# Side-chain replacements in a nanobody against a PilT domain-containing protein

The target was a PilT domain-containing protein: MRLIDTSVLIEDVKKGVYEEGAISSITLIEVLRGIAPEKRVMVKELLEKSYELKSLDNEAILKYCELYDALKEKENLIRDADLLIASVAIAKNLELMTKDKDFERQKDLGLKLKLEK

The starting nanobody, numbered sequentially along its chain, was: EVQLVESGGGLVQAGGSLRLFCAASGFTSPFVLLAWLRQAPGKRREWVADILGETLTKYADSVKDRFTISRDNAKNTVSLQMNSLKPEDTAIYFCARGNLFVSYSESGEDPPYTYWGQGTQVTVSS

The predicted pose of the binder on its target:
């Protein structure tokens, strides 16, 4: 099972294509904020029915801090949302599917990555 | 490839009922927003109703409580049940795919509808 990043999920929705997998609560937020307010509750329910939701738990929180320190030391920080998603993927031992090359910075830190074109 | 094909149009007396169908092929996702729009003679195309999944429906005020949109994902069809028809409902009715991520956009970057059927004529006589 793969963790599907926001960029891939949005593209799949736009293309009318479905791929089985998991999504993080961070991806759920990022997708929903791009949805008209009156449709958010139903879209949230549909996303939760269609994907396995991976929450930001205690292990992922601590992993975020480890990644933040490591990347900050190298002056190589990425967006907080992406770092949180990577932390969930590592904490849950899931391969992350994304179109965003910025995630490559975390491969040496334990992120399993599938880059989509 | 994505295709939308409307059917079920015809001539009907005022106060009557008619059911339109849209066959929607080429989609494998439950996240496809489908809509009915209509264009009366000499007028601009207007939104009538939309549906996401099987239960998220919305209607224009002019058809609220008279029209019902429904969707059968197993058959890849969307229907529009039209009751208490009026002469002003006379139009070509189109099935279209809506852009789910467009809330208030009037920009040219992401059009509000991306795929269109060819339309079906509904004529309501007085």
């Amino acid at each position: 099972m793969r963790l599907i990043d926001t960029s891939v999920l949005i593209e799949d929705v736009k293309k009318g294509v479905y791929e089985e997998g998991a999504i993080s609560s961070i991806t759920l937020i990022e997708v929903l904020r791009g949805i008209a307010p009156e449709k958010r509750v139903m879209v949230k329910e549909l996303l939760e029915k269609s994907y396995e939701l991976k929450s930001l738990d205690n292990e992922a929180i601590l992993k975020y801090c480890e990644l933040y320190d490591a990347l900050k030391e190298k002056e190589n920080l990425i967006r907080d949302a992406d770092l949180l998603i990577a932390s969930v993927a590592i904490a849950k031992n899931l391969e992350l599917m994304t179109k965003d090359k910025d995630f490559e910075r975390q491969k040496d830190l334990g992120l399993k990555l599938k880059l989509e074109k | 490839e994505v295709q939308l094909v409307e059917s079920g149009g015809g001539l009907v007396q005022a106060g009557g009922s008619l059911r339109l169908f849209c066959a929607a092929s080429g989609f494998t996702s439950p996240f496809v927003l489908l809509a009915w729009l209509r264009q009366a003679p000499g007028k601009r195309r207007e939104w009538v109703a939309d549906i996401l999944g099987e239960t998220l429906t919305k209607y224009a005020d002019s058809v609220k409580d008279r029209f019902t949109i429904s969707r059968d994902n197993a058959k890849n069809t969307v229907s529009l049940q039209m009751n208490s028809l009026k002469p002003e409902d006379t139009a070509i009715y189109f099935c279209a795919r809506g852009n789910l991520f467009v809330s208030y956009s009037e920009s040219g970057e992401d059009p509000p509808y991306t795929y269109w059927g060819q339309g079906t004529q509904v004529t309501v006589s007085s």

Every structure and outcome here came from a model's prediction, not from an experiment.

## 1. L100F

With L100F in place in the binder's CDR3, predicted binding fell. L100 had only grazed target V13, G34, I35 and K39. The phenylalanine settled against target V13 and V43, but the pose shifted. Although new contacts formed elsewhere, binder T28 and S29 lost their backbone-to-backbone hydrogen bonds with target G16, which may have cost more than the ring gained.

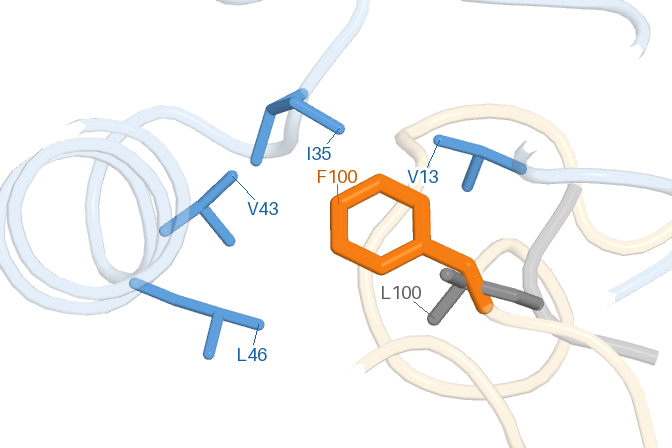
L100F near target V13, I35, V43 and L46, with the old binder laid onto the new pose, the old side chain gray, the new one orange and target residues blue. Throughout, dashed lines are the polar contacts of just the one model drawn; some don't hold up in repeat predictions, and the text doesn't count them.

## 2. S29T

With S29T in CDR1, the binder was predicted to rank below the starting design. S29 had shared a backbone hydrogen bond with target G16 and rested against G16 and V17. The variant could not be placed reliably, so crowding by threonine's extra methyl group was only a possible explanation.

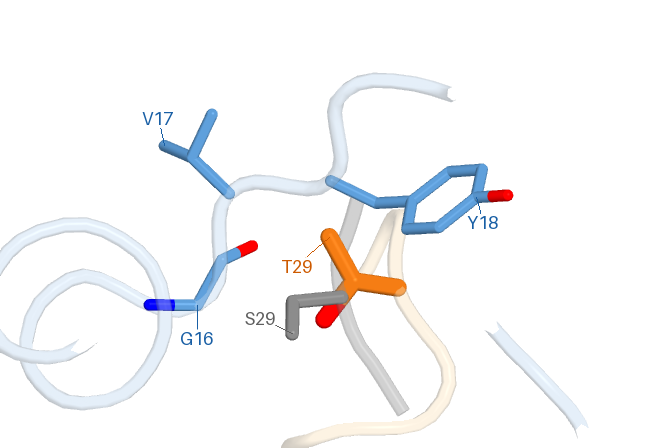
S29T beside target G16, V17 and Y18.

## 3. T55Y and L100W

The T55Y and L100W variant's predicted engagement with the target faded. T55 in CDR2 had made no lasting contact, and L100 in CDR3 only light ones. No dependable pose emerged. A bulky ring at position 100 may have been troublesome again, but this step could not separate the replacements.

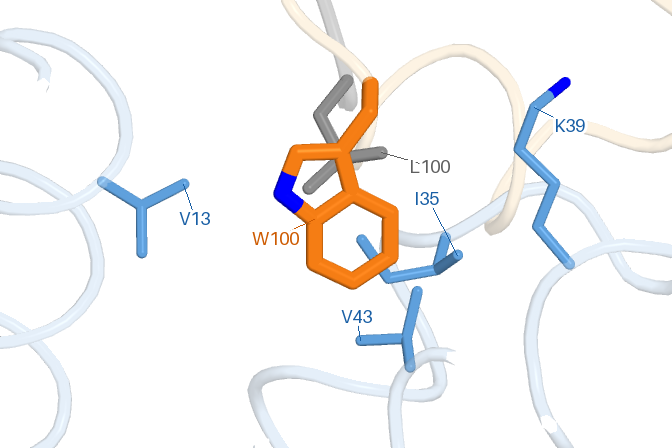
L100W near target V13, I35, K39 and V43, with the variant laid onto the earlier design's pose.

## 4. L33D

With L33D in CDR1, modelled binding stayed level, and the starting design was kept. Leucine had leaned on target K39, whereas aspartate formed a salt bridge with it. Binder L52 also gained contact with K39, while binder F31 lost target S50. Pairing charges means stripping water from them, which may have offset the attraction.

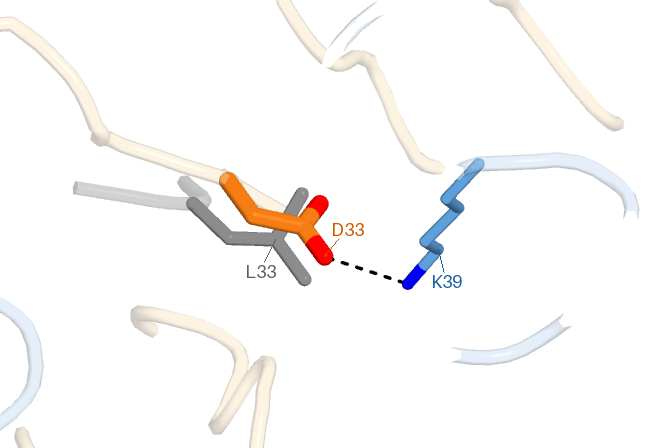
L33D beside target K39.

## 5. F31I

With F31I in CDR1, the binder ranked above the starting design in the predictions and became the best design so far. Phenylalanine had spread across target V13, L46, L47, S50 and Y51, of which isoleucine kept only L46 and L47. Elsewhere, binder L52 reached target K39, and binder R97 met target K15 and hydrogen-bonded to its backbone. The smaller hydrophobic side chain perhaps let neighboring loops seat better.

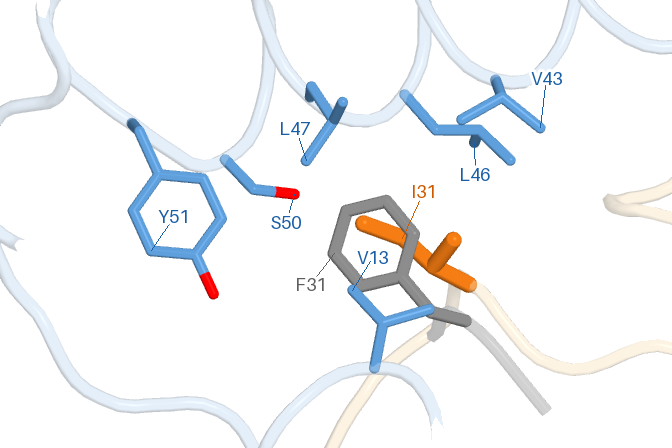
F31I among target V13, V43, L46, L47, S50 and Y51.

## 6. L52K

The L52K variant's computed engagement faded sharply relative to the F31I design. L52 in CDR2 had lain against target K39, M42 and L46, and the variant had no trustworthy pose. Lysine probably suited this site poorly because it brought a charge to a hydrophobic patch, next to the target's own positive K39.

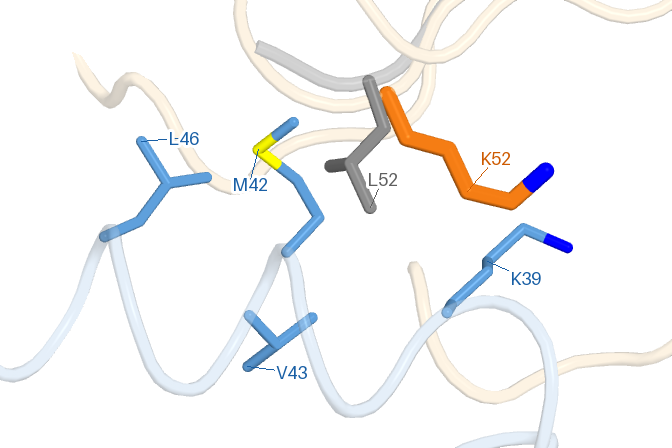
L52K near target K39, M42, V43 and L46, with the variant laid onto the earlier design's pose.

## 7. K58N

With K58N in place, predicted binding held level. Neither lysine nor asparagine at this CDR2 position kept up any contact with the target, consistent with a polar exchange outside the interface. K58 was retained.

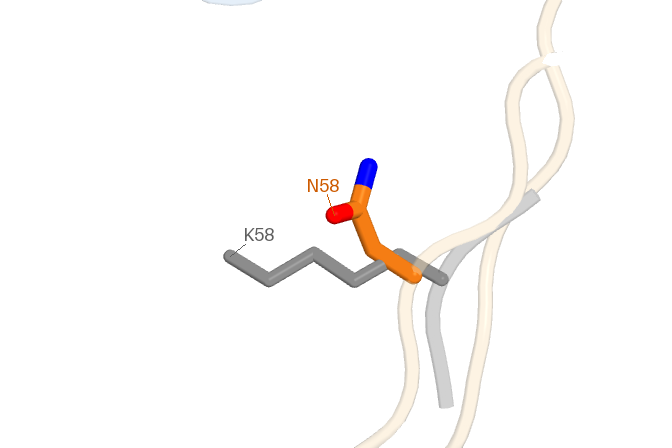
K58N, with no target residue close enough to be drawn.

## 8. L56Y

With L56Y in CDR2, the binder was predicted to outrank the best design so far, and the replacement was carried forward with F31I. Leucine had touched target K39 and M42. Tyrosine lay against target M42 and L46 and hydrogen-bonded to E45. Binder F27 also met target G16, while binder L52 let go of target K39. Tyrosine seemed to suit this mixed surface, offering a ring to the hydrophobic residues and a hydroxyl to the acid.

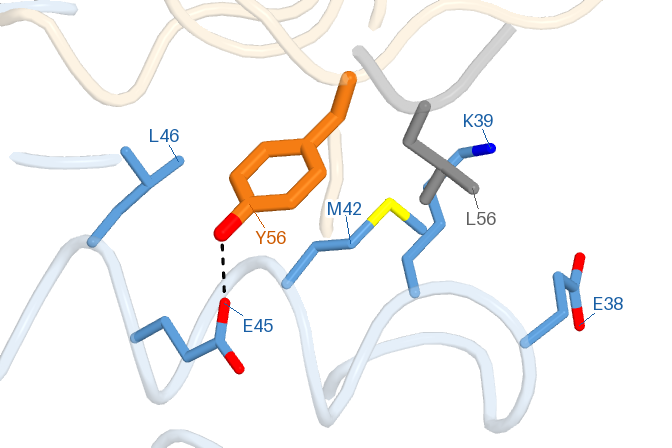
L56Y with target E38, K39, M42, E45 and L46.

## 9. Y104R

The Y104R variant's modelled engagement remained steady, and the replacement was not adopted at this step. Neither side chain at this CDR3 position had a stable partner on the target, which probably explained why so large a chemical change mattered so little.

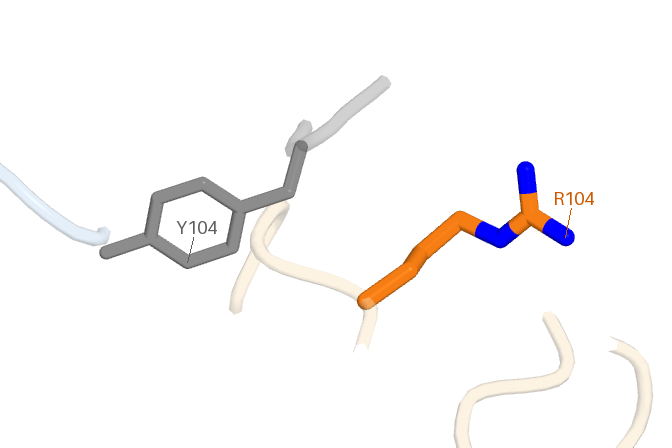
Y104R, with the old binder laid onto the new pose and no target residue near enough to show.

## 10. D50A

With D50A in CDR2, predicted binding fell. Aspartate had only brushed target K39, and alanine made no lasting contact. Binder Y56 also lost its hydrogen bond to target E45 and its contact with L46. Despite its marginal contact, D50 may have attracted the target lysine or helped position the loop carrying Y56.

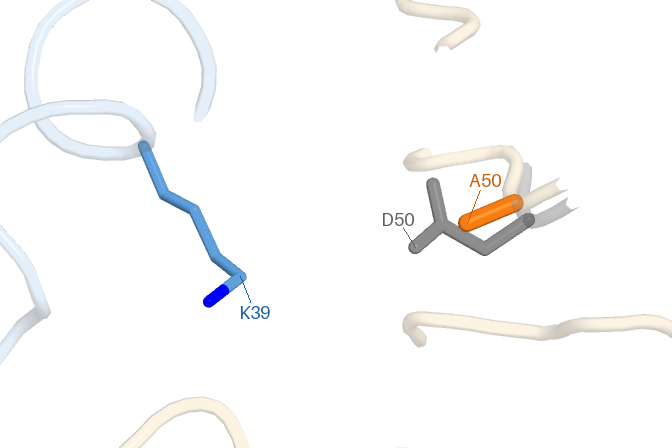
D50A near target K39.

## 11. T28S

With T28S in CDR1, the binder was expected to rank alongside the best design so far, so T28 stayed. Both residues hydrogen-bonded to the backbone of target G16 and Y18. Serine retained the hydroxyl group, and threonine's methyl apparently added little.

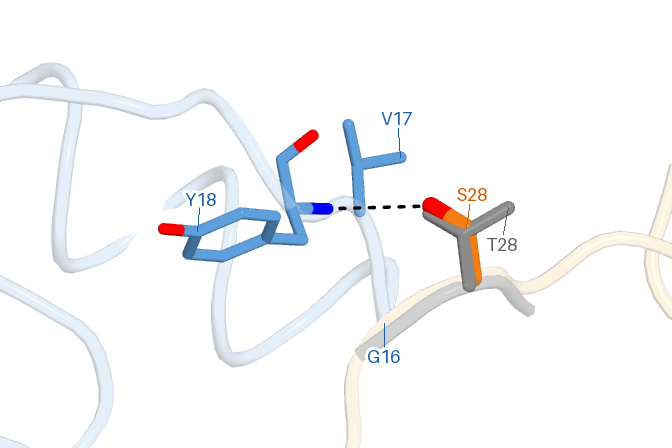
T28S beside target G16, V17 and Y18.

## 12. F101R and Y104R

The F101R and Y104R variant's predicted engagement dropped steeply. In CDR3, F101 had nestled among target I10, V13, K14, V31, G34 and I35, whereas arginine merely skimmed G34 and I35. Binder R104 touched target T6 but sat near the like charge of target R79. Since Y104R alone had been neutral, the likelier cause was putting a charge in place of a ring in a largely hydrophobic pocket.

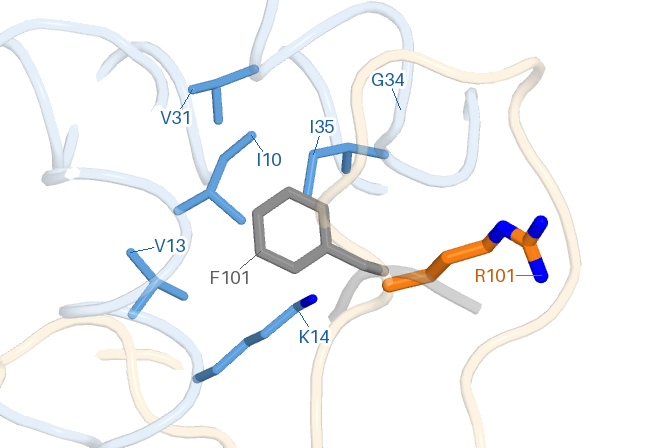
F101R among target I10, V13, K14, V31, G34 and I35.

## 13. F101W

With F101W in place, computed binding stayed level. Tryptophan contacted the same target residues as phenylalanine, although binder F27 lost touch with target G16. The pocket appeared to accept a larger aromatic ring without rewarding it, and F101 was kept.

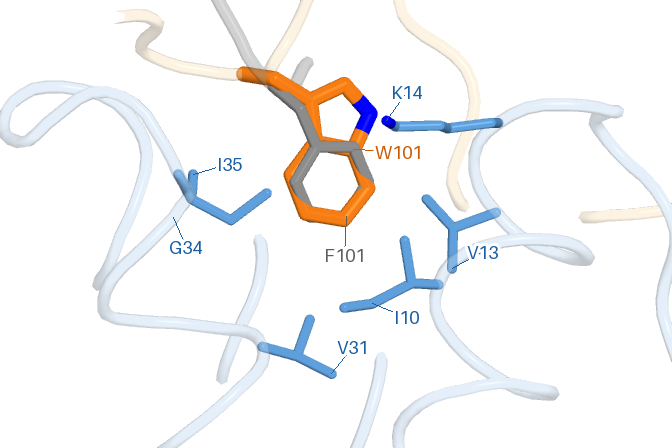
F101W among target I10, V13, K14, V31, G34 and I35.

## 14. D50Q and L100I

With D50Q in CDR2 and L100I in CDR3, the binder's predicted rank was below that of the best design so far. Glutamine grazed target K39 as aspartate had, but without the charge. L100 had by now rested on target V43, whereas isoleucine lay against I35 and K39 and made a backbone hydrogen bond with A36. Binder F27, S29 and L33 lost contact with target G16, Y18 and K39, respectively. Either replacement could have been responsible.

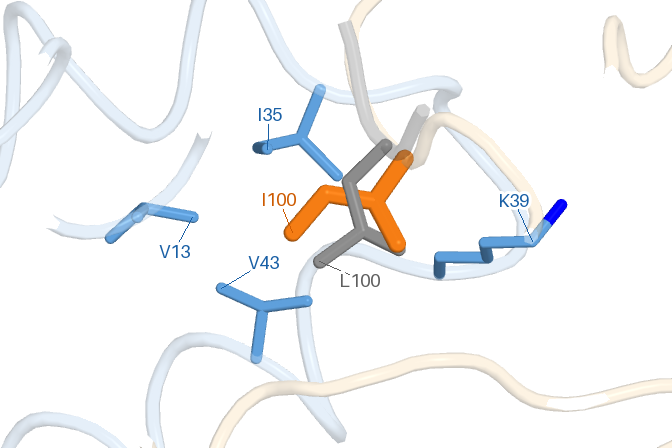
L100I near target V13, I35, K39 and V43.

## 15. L33E and Y104R

The L33E and Y104R variant's predicted engagement intensified, and both replacements were carried forward. In CDR1, glutamate kept leucine's packing against target K39 and added a salt bridge to it. Position 104, previously without a partner, just reached target E38. Elsewhere in CDR3, the backbones of N99 and V102 hydrogen-bonded to target K39, and S103 bonded to target E38. Binder F27 lost target G16, and binder F101 lost target I10 and V31.

Y104R alone had been neutral on the same design, which pointed to L33E, though the pair may have cooperated. Being longer than the aspartate of step 4, glutamate perhaps supplied packing and charge together.

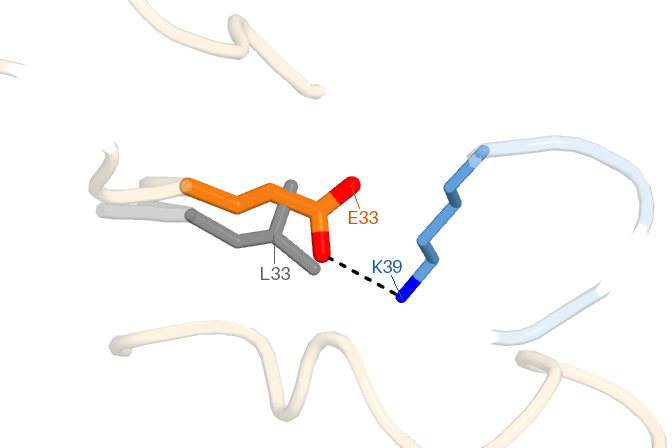
L33E beside target K39.

## 16. K58L

With K58L in CDR2, predicted binding fell, and the replacement was discarded. Neither residue had a steady contact with the target, so the contacts did not explain the loss. Since asparagine had been tolerated, the position may have preferred a polar side chain.

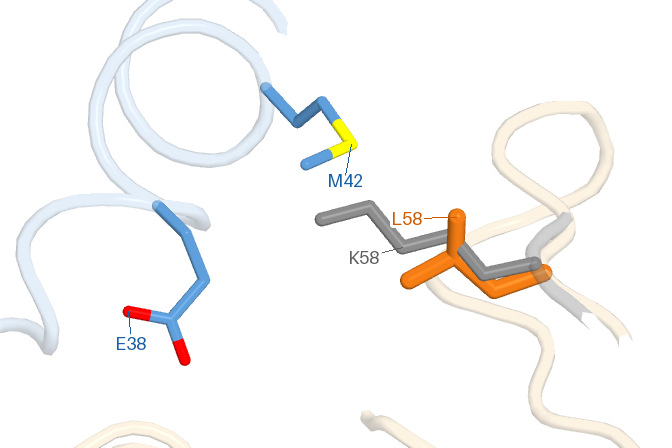
K58L with target E38 and M42.

## The resulting design and what the target wanted

The best design overall carried F31I, L33E, L56Y and Y104R. It was predicted to bind far better than the starting nanobody, and its interface was modelled with confidence.

Its sequence was: EVQLVESGGGLVQAGGSLRLFCAASGFTSPIVELAWLRQAPGKRREWVADILGETYTKYADSVKDRFTISRDNAKNTVSLQMNSLKPEDTAIYFCARGNLFVSRSESGEDPPYTYWGQGTQVTVSS

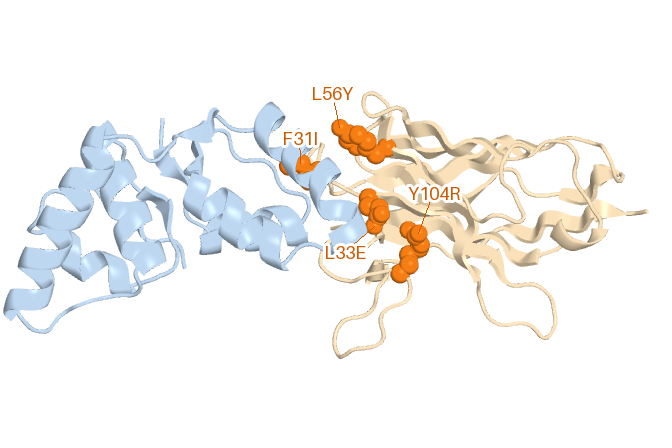
The whole final complex, with the target pale blue, the binder pale orange and side chains that differ from the start as orange spheres.

The predictions favored a binder that covered the target's hydrophobic surfaces with side chains of suitable size. Around target M42, L46 and L47, that meant a compact isoleucine at binder position 31, leucine at 52, and a tyrosine at 56 that also reached target E45. Binder position 101 called for an aromatic ring, either phenylalanine or tryptophan, against target V13, K14, G34 and I35.

Among polar contacts, they favored surrounding target K39 with glutamate at binder position 33 and backbone groups from CDR3, while keeping aspartate at 50. Threonine or serine at 28 and serine at 29 held the target backbone around G16 and Y18, and binder R97 bonded to the backbone of target V13 and K14.

The predictions weighed most heavily against positive charges at binder positions 52 and 101. They also disfavored threonine at 29, alanine at 50 and leucine at 58. Leucine remained the safest choice at 100, although only phenylalanine was tested there on its own.